Engineer: The target is the flagellar protein FliT from Paraburkholderia. Its site is a long, mostly helical surface mixing nonpolar patches with polar and charged side chains.

Target sequence: MQNIATIERIWQMTKDLELAAAVGDWERAAQLADERSPLLTALGAQPPQEVMARLREIHEIDSRIFEAARVAQQELGAEYQASMQASRNAGRYLSVALA

Starting minibinder: LNKHIVSKEKIEELKEVLEEVERIIEEGGKYNIELLKAIAEALKKKIEKLEKLLEKREKVYEVGETLGKKIGEVFKKILGLN

Structure prediction before any mutation:
């Protein structure tokens, strides 16, 4: 009974987390991951079979979100480097202007 | 996922340059003040963008860390792995 209510809340938060990651809302995704975490811990070591089946589905979703995070980190790194290069160009123009 | 040590030092270097430009503008030097103001504004906007990118990268890292820990803790128990 407690495990059924808990797994349904975990499921909803997992779907919300997947959506937040898909739209690039990583602040919300981080908040959802943090809020979901104690609920996962509360399930204990040996959940009933019906809860275990849902947990396998959640694992698949989490794996996709983890891959999306890896891709997002790579993309943000590339954007950071491009923006840093543009900022160095502004600094070089300043050097010329002050000479 | 990697927690990159993204160079806050580089951002601070840019802020130091911005501060120097703003000081020169206030002194009313011999140079083209309108050009210096344009450069300062462009640099300020770039610094703000860089700071926002760092914040978002940190949030992405936090999601990866939280998921990685829970995948190991929870699904290790389900699969009977130690």
């Amino acid at each position: 009974m407690q495990n059924i209510a808990t797994i349904e809340r975990i499921w909803q938060m997992t779907k919300d987390l997947e959506l937040a990651a898909a739209v690039g809302d990583w602040e919300r995704a981080a908040q959802l991951a943090d809020e979901r975490s104690p609920l996962l811990t509360a399930l204990g070591a040996q959940p009933p079979q019906e809860v275990m089946a849902r947990l396998r589905e959640i694992h698949e979703i989490d794996s996709r979100i983890f891959e999306a995070a890896r891709v997002a980190q790579q993309e943000l790194g590339a954007e950071y480097q491009a923006s840093m290069q543009a900022s160095r160009n502004a600094g070089r123009y300043l050097s010329v202007a002050l000479a | 996922l990697n927690k990159h040590i993204v160079s806050k030092e580089k951002i601070e270097e840019l802020k130091e340059v911005l501060e120097e430009v703003e000081r020169i503008i206030e002194e009313g030097g011999k140079y083209n003040i309108e050009l210096l103001k344009a450069i300062a504004e462009a640099l300020k906007k770039k610094i703000e963008k860089l700071e926002k990118l760092l914040e978002k990268r940190e949030k992405v890292y936090e999601v990866g860390e939280t998921l990685g820990k829970k995948i190991g803790e929870v699904f290790k128990k389900i699969l009977g792995l130690n």

Analyst: The binder's long second helix runs along that surface, with help from its first helix and loops. All structures and outcomes here are predictions, with no measured affinities behind them. Each variant is compared with the parent sequence, the best design so far.

Engineer: What does L35K do in the second helix?

Analyst: It ranks level with the parent sequence. Leucine has no steady target contact, while lysine touches target V96 and hydrogen-bonds to its backbone, to no evident benefit.

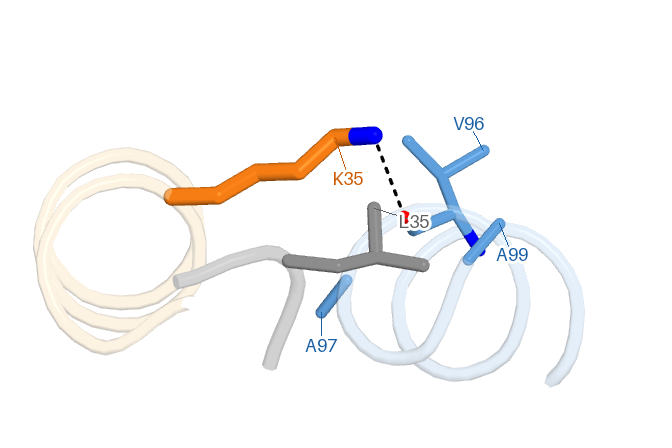
L35K beside target V96, A97 and A99, with the old side chain gray, the new orange and target residues blue. The close-ups each come from a single predicted structure, whose polar contacts are dashed; a bond that most other predictions lack is treated as absent in the text.

Engineer: And K56I, further along?

Analyst: Predicted binding is about the same. Isoleucine keeps lysine's contact with target L76 but loses W26, so that ring contact looks dispensable here.

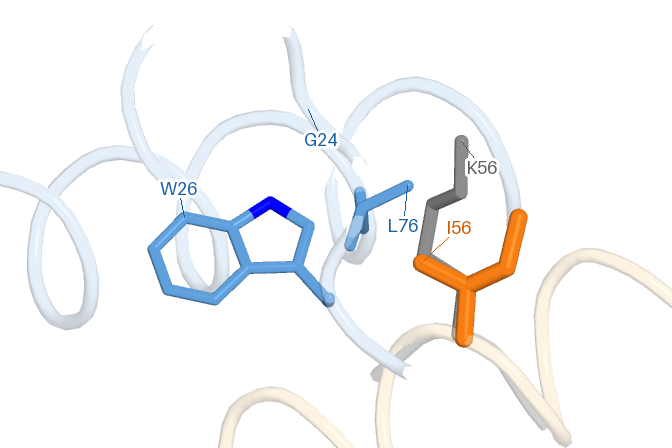
K56I with target G24, W26 and L76.

Engineer: What about V17A in the first helix?

Analyst: The rank hardly moves. Neither valine nor the smaller alanine touches the target consistently.

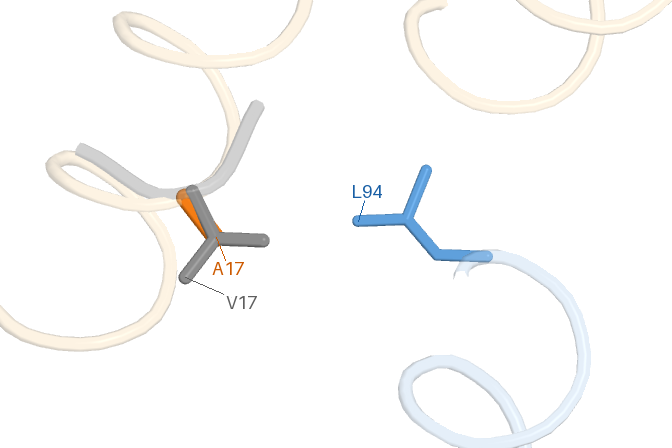
V17A near target L94.

Engineer: How does L36H/L43P fare?

Analyst: It scores far below the parent sequence. Binder L36 originally rests on target L98, but the variant cannot be placed reliably. Proline may disrupt the second helix, and histidine may suit a nonpolar patch poorly, though their effects cannot be separated.

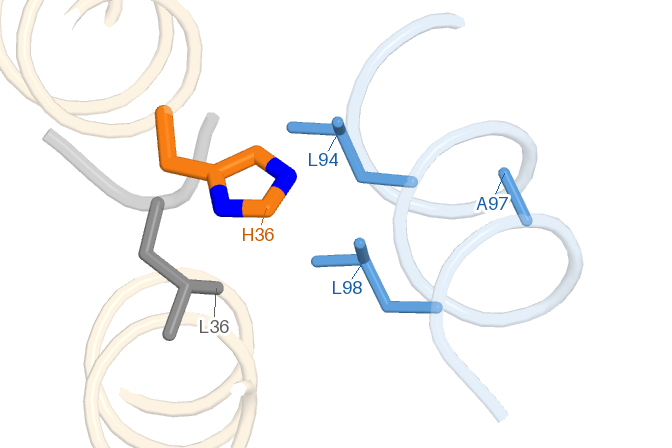
L36H with target L94, A97 and L98.

Engineer: And L1M, in the opening loop?

Analyst: It ranks about the same. Leucine lies against target F66, A69, R70 and Q73, whereas methionine finds no steady partner. The contacts don't explain why that loss is tolerated.

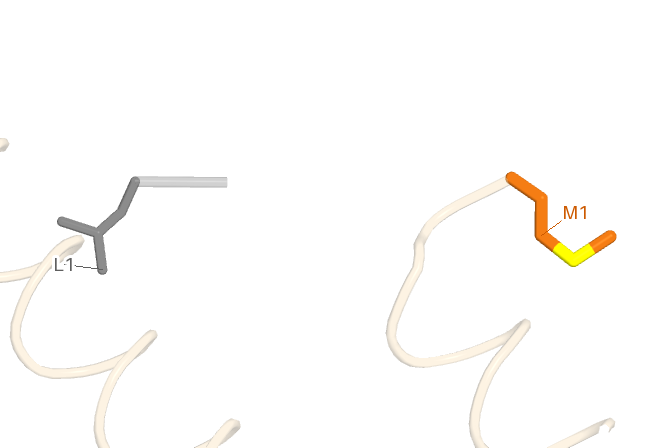
L1M, with the old binder superimposed on the new pose.

Engineer: What happens with L35F?

Analyst: Predicted binding is essentially unchanged. Like leucine, the larger aromatic side chain makes no lasting target contact.

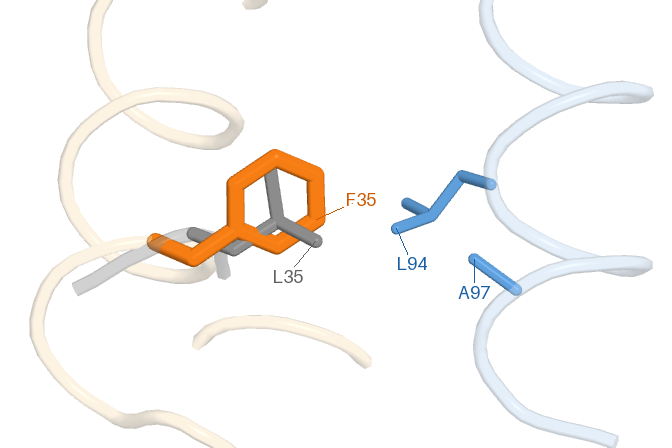
L35F near target L94 and A97.

Engineer: What about L14D/K59V, one mutation in each helix?

Analyst: The pair scores alongside the parent sequence. Aspartate gives up leucine's packing against target M84 and S87, while valine keeps lysine's contacts with target W26 and E27.

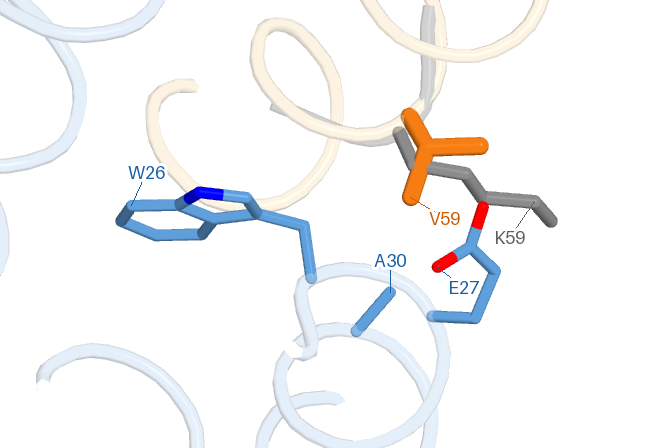
K59V with target W26, E27 and A30.

Engineer: And I71D, late in the second helix?

Analyst: It is predicted to strengthen binding and is carried forward. Isoleucine touches target H59; aspartate instead forms a salt bridge with target R36, hydrogen-bonds to S37 and lies against S37 and L40. Those polar partners plausibly suit a carboxylate well enough to outweigh the like charge of nearby target D62.

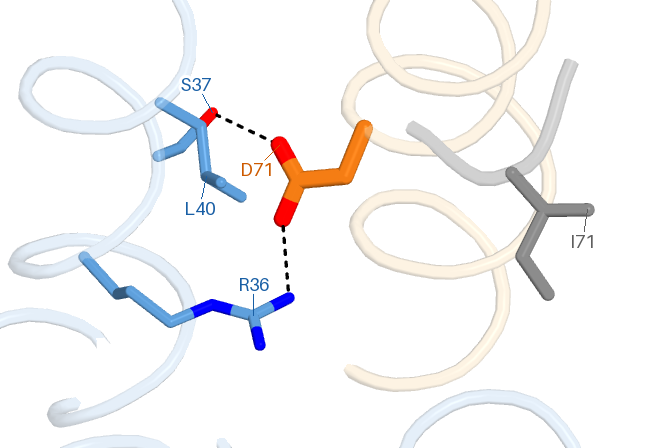
I71D with target R36, S37 and L40, the old binder superimposed on the new pose.

Engineer: How does V6I/K46I compare?

Analyst: It ranks higher and becomes the parent sequence. In the opening loop, I6 reaches target Y80, where the preceding design's valine has no steady contact. In the second helix, I46 keeps lysine's contact with target S87 and adds S83 and A86. Broader nonpolar packing may explain the gain, but neither mutation can be credited alone.

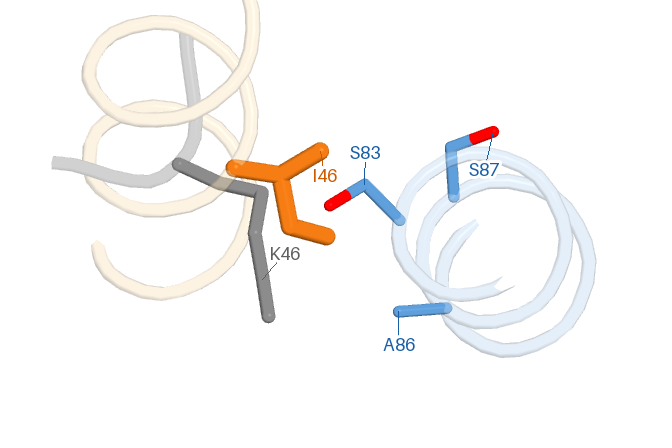
K46I with target S83, A86 and S87.

Engineer: What about L1M/F75T?

Analyst: Predicted binding stays much the same. This time methionine retains leucine's contacts. Near the second helix's end, threonine keeps target L55 and H59 but loses phenylalanine's reach to L40 and I58, suggesting the ring is not essential.

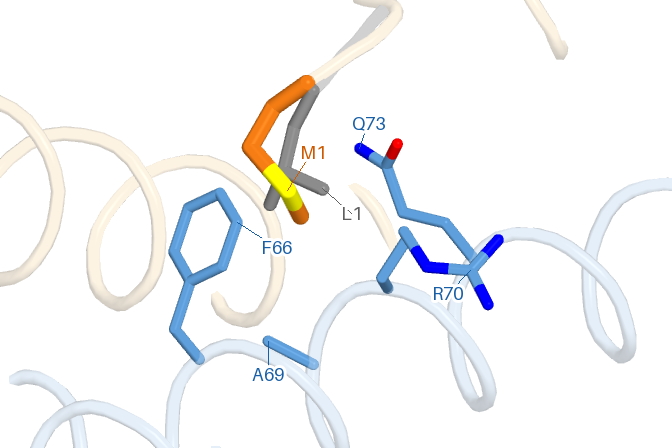
L1M with target F66, A69, R70 and Q73.

Engineer: And I39V, early in that helix?

Analyst: It scores about level. Valine is a carbon smaller but still meets target Y93 and L94, which may be all this position needs.

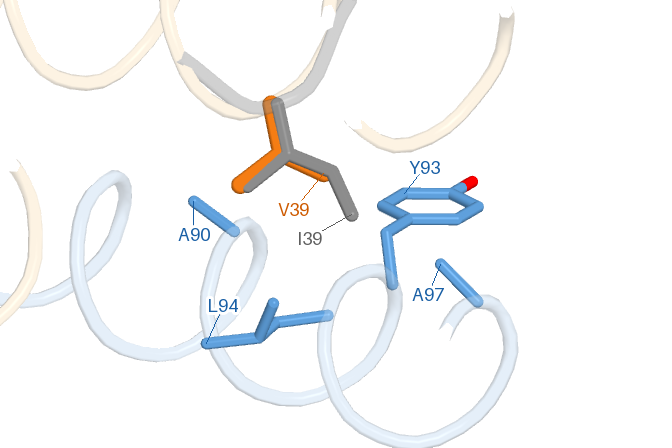
I39V with target A90, Y93, L94 and A97.

Engineer: What does L79Y do at the far end?

Analyst: It leaves the rank about where it is. Leucine rests against target R56 and H59, while the bulkier tyrosine only grazes M52, L55 and R56.

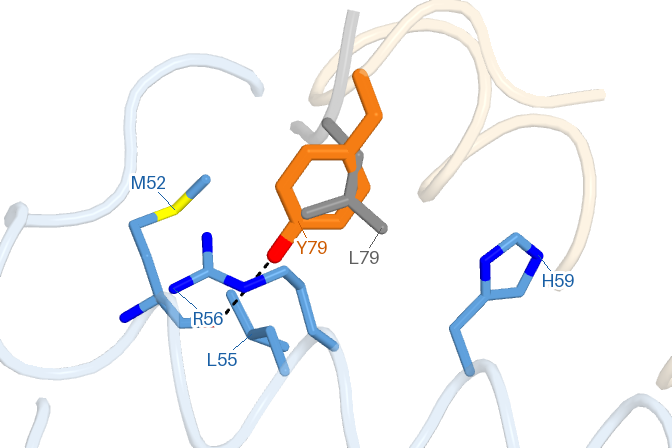
L79Y with target M52, L55, R56 and H59.

Engineer: And R57N, midway along the second helix?

Analyst: This mutation is predicted to stabilize the complex, and it joins the parent sequence. Arginine only brushes target L76, whereas asparagine packs against it and hydrogen-bonds to target Q73. A short, neutral amide probably fits this spot better than a long, flexible cation.

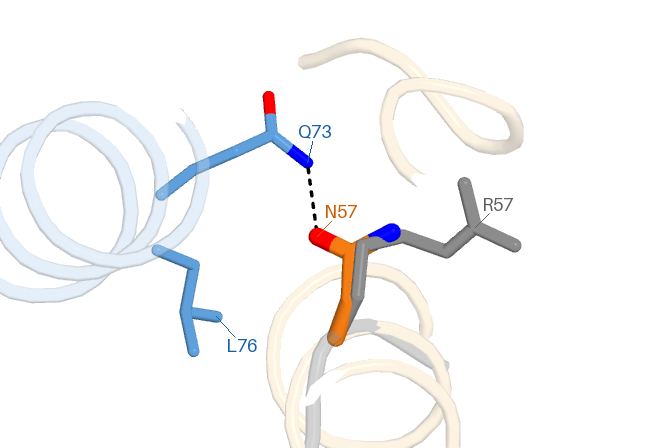
R57N with target Q73 and L76.

Engineer: What about Y31M, in the loop between the helices?

Analyst: Predicted binding is weaker, so tyrosine stays. Its ring lies on target L98, while methionine has no steady contact, and binder I24 loses L98 too. Uncovering that leucine may cost more than binder N32 and L36 recover through new contacts with target A97.

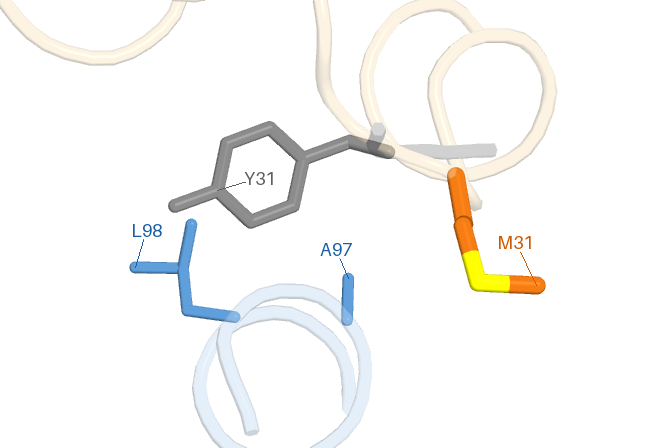
Y31M with target A97 and L98.

Engineer: How does H4D/K56I do?

Analyst: It ranks on a par with the parent sequence. Neither histidine nor aspartate engages the target from the opening loop, and I56 again keeps target L76 while losing W26.

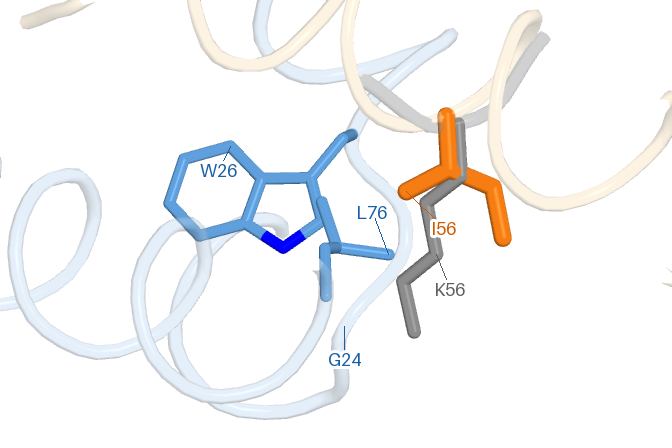
K56I beside target G24, W26 and L76.

Engineer: And I78V, near the binder's C terminus?

Analyst: There is little change in predicted binding. The shorter valine loses target L43 but still sits against A45, P47 and M52, apparently covering enough of that nonpolar patch.

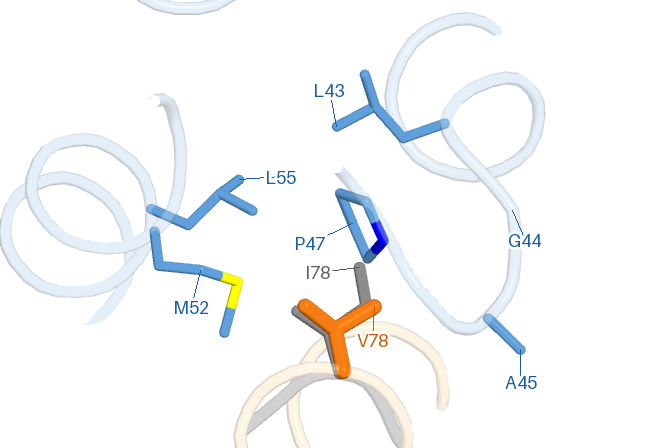
I78V with target L43, A45, P47 and M52.

Engineer: What does K70L do in the second helix?

Analyst: It scores about the same. Leucine keeps lysine's contact with target S37 and adds L40. Meanwhile, binder D71 loses its salt bridge to target R36 and gains a hydrogen bond to H59, so the changes may offset each other.

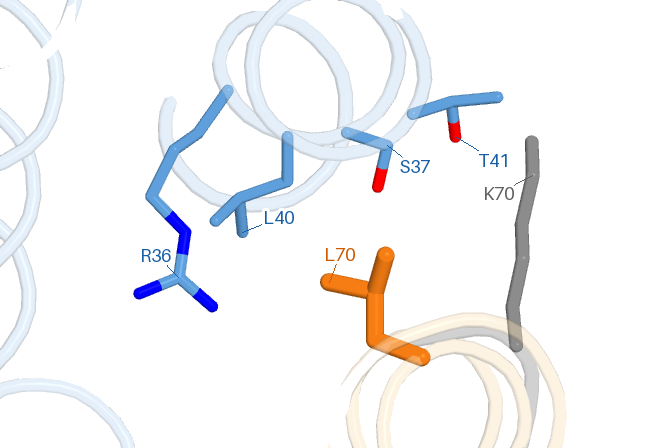
K70L with target R36, S37, L40 and T41.

Engineer: Which design ranks highest overall?

Analyst: The one carrying V6I/K46I/R57N/I71D. It scores far above the start, and its interface is predicted with confidence.

Final sequence: LNKHIISKEKIEELKEVLEEVERIIEEGGKYNIELLKAIAEALKKIIEKLEKLLEKNEKVYEVGETLGKKDGEVFKKILGLN

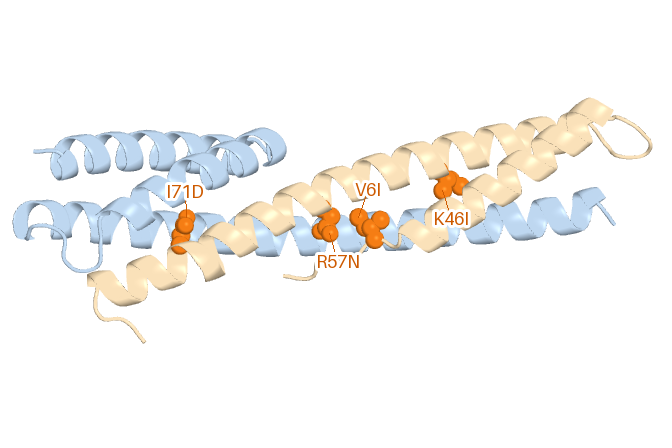
The whole final complex, with the target pale blue, the binder pale orange and side chains that differ from the start as orange spheres.

Engineer: So what does this target want from a binder?

Analyst: The predictions favor a long helix with a mostly nonpolar face. Binder L50 and L53 cover target Y80, V60 and V63 meet target W26, L67 lies on target I65, and V74 and F75 reach target L40. Most of those positions are never varied, so their importance is inferred from contacts.

Within that face, short polar side chains are favored where the target offers partners: aspartate at binder position 71 for target R36 and S37, and asparagine at 57 for target Q73. Isoleucines at binder positions 6 and 46 are favored as a pair, against target Y80, A86 and S87, and tyrosine is preferred to methionine at 31, over target L98. Smaller side chains are tolerated at binder positions 39, 75 and 78, while extra bulk at 35 or 79 brings no gain.

The predictions argue against giving up the Y31 contact, and most strongly against combining histidine at 36 with proline at 43 in the binder's long helix.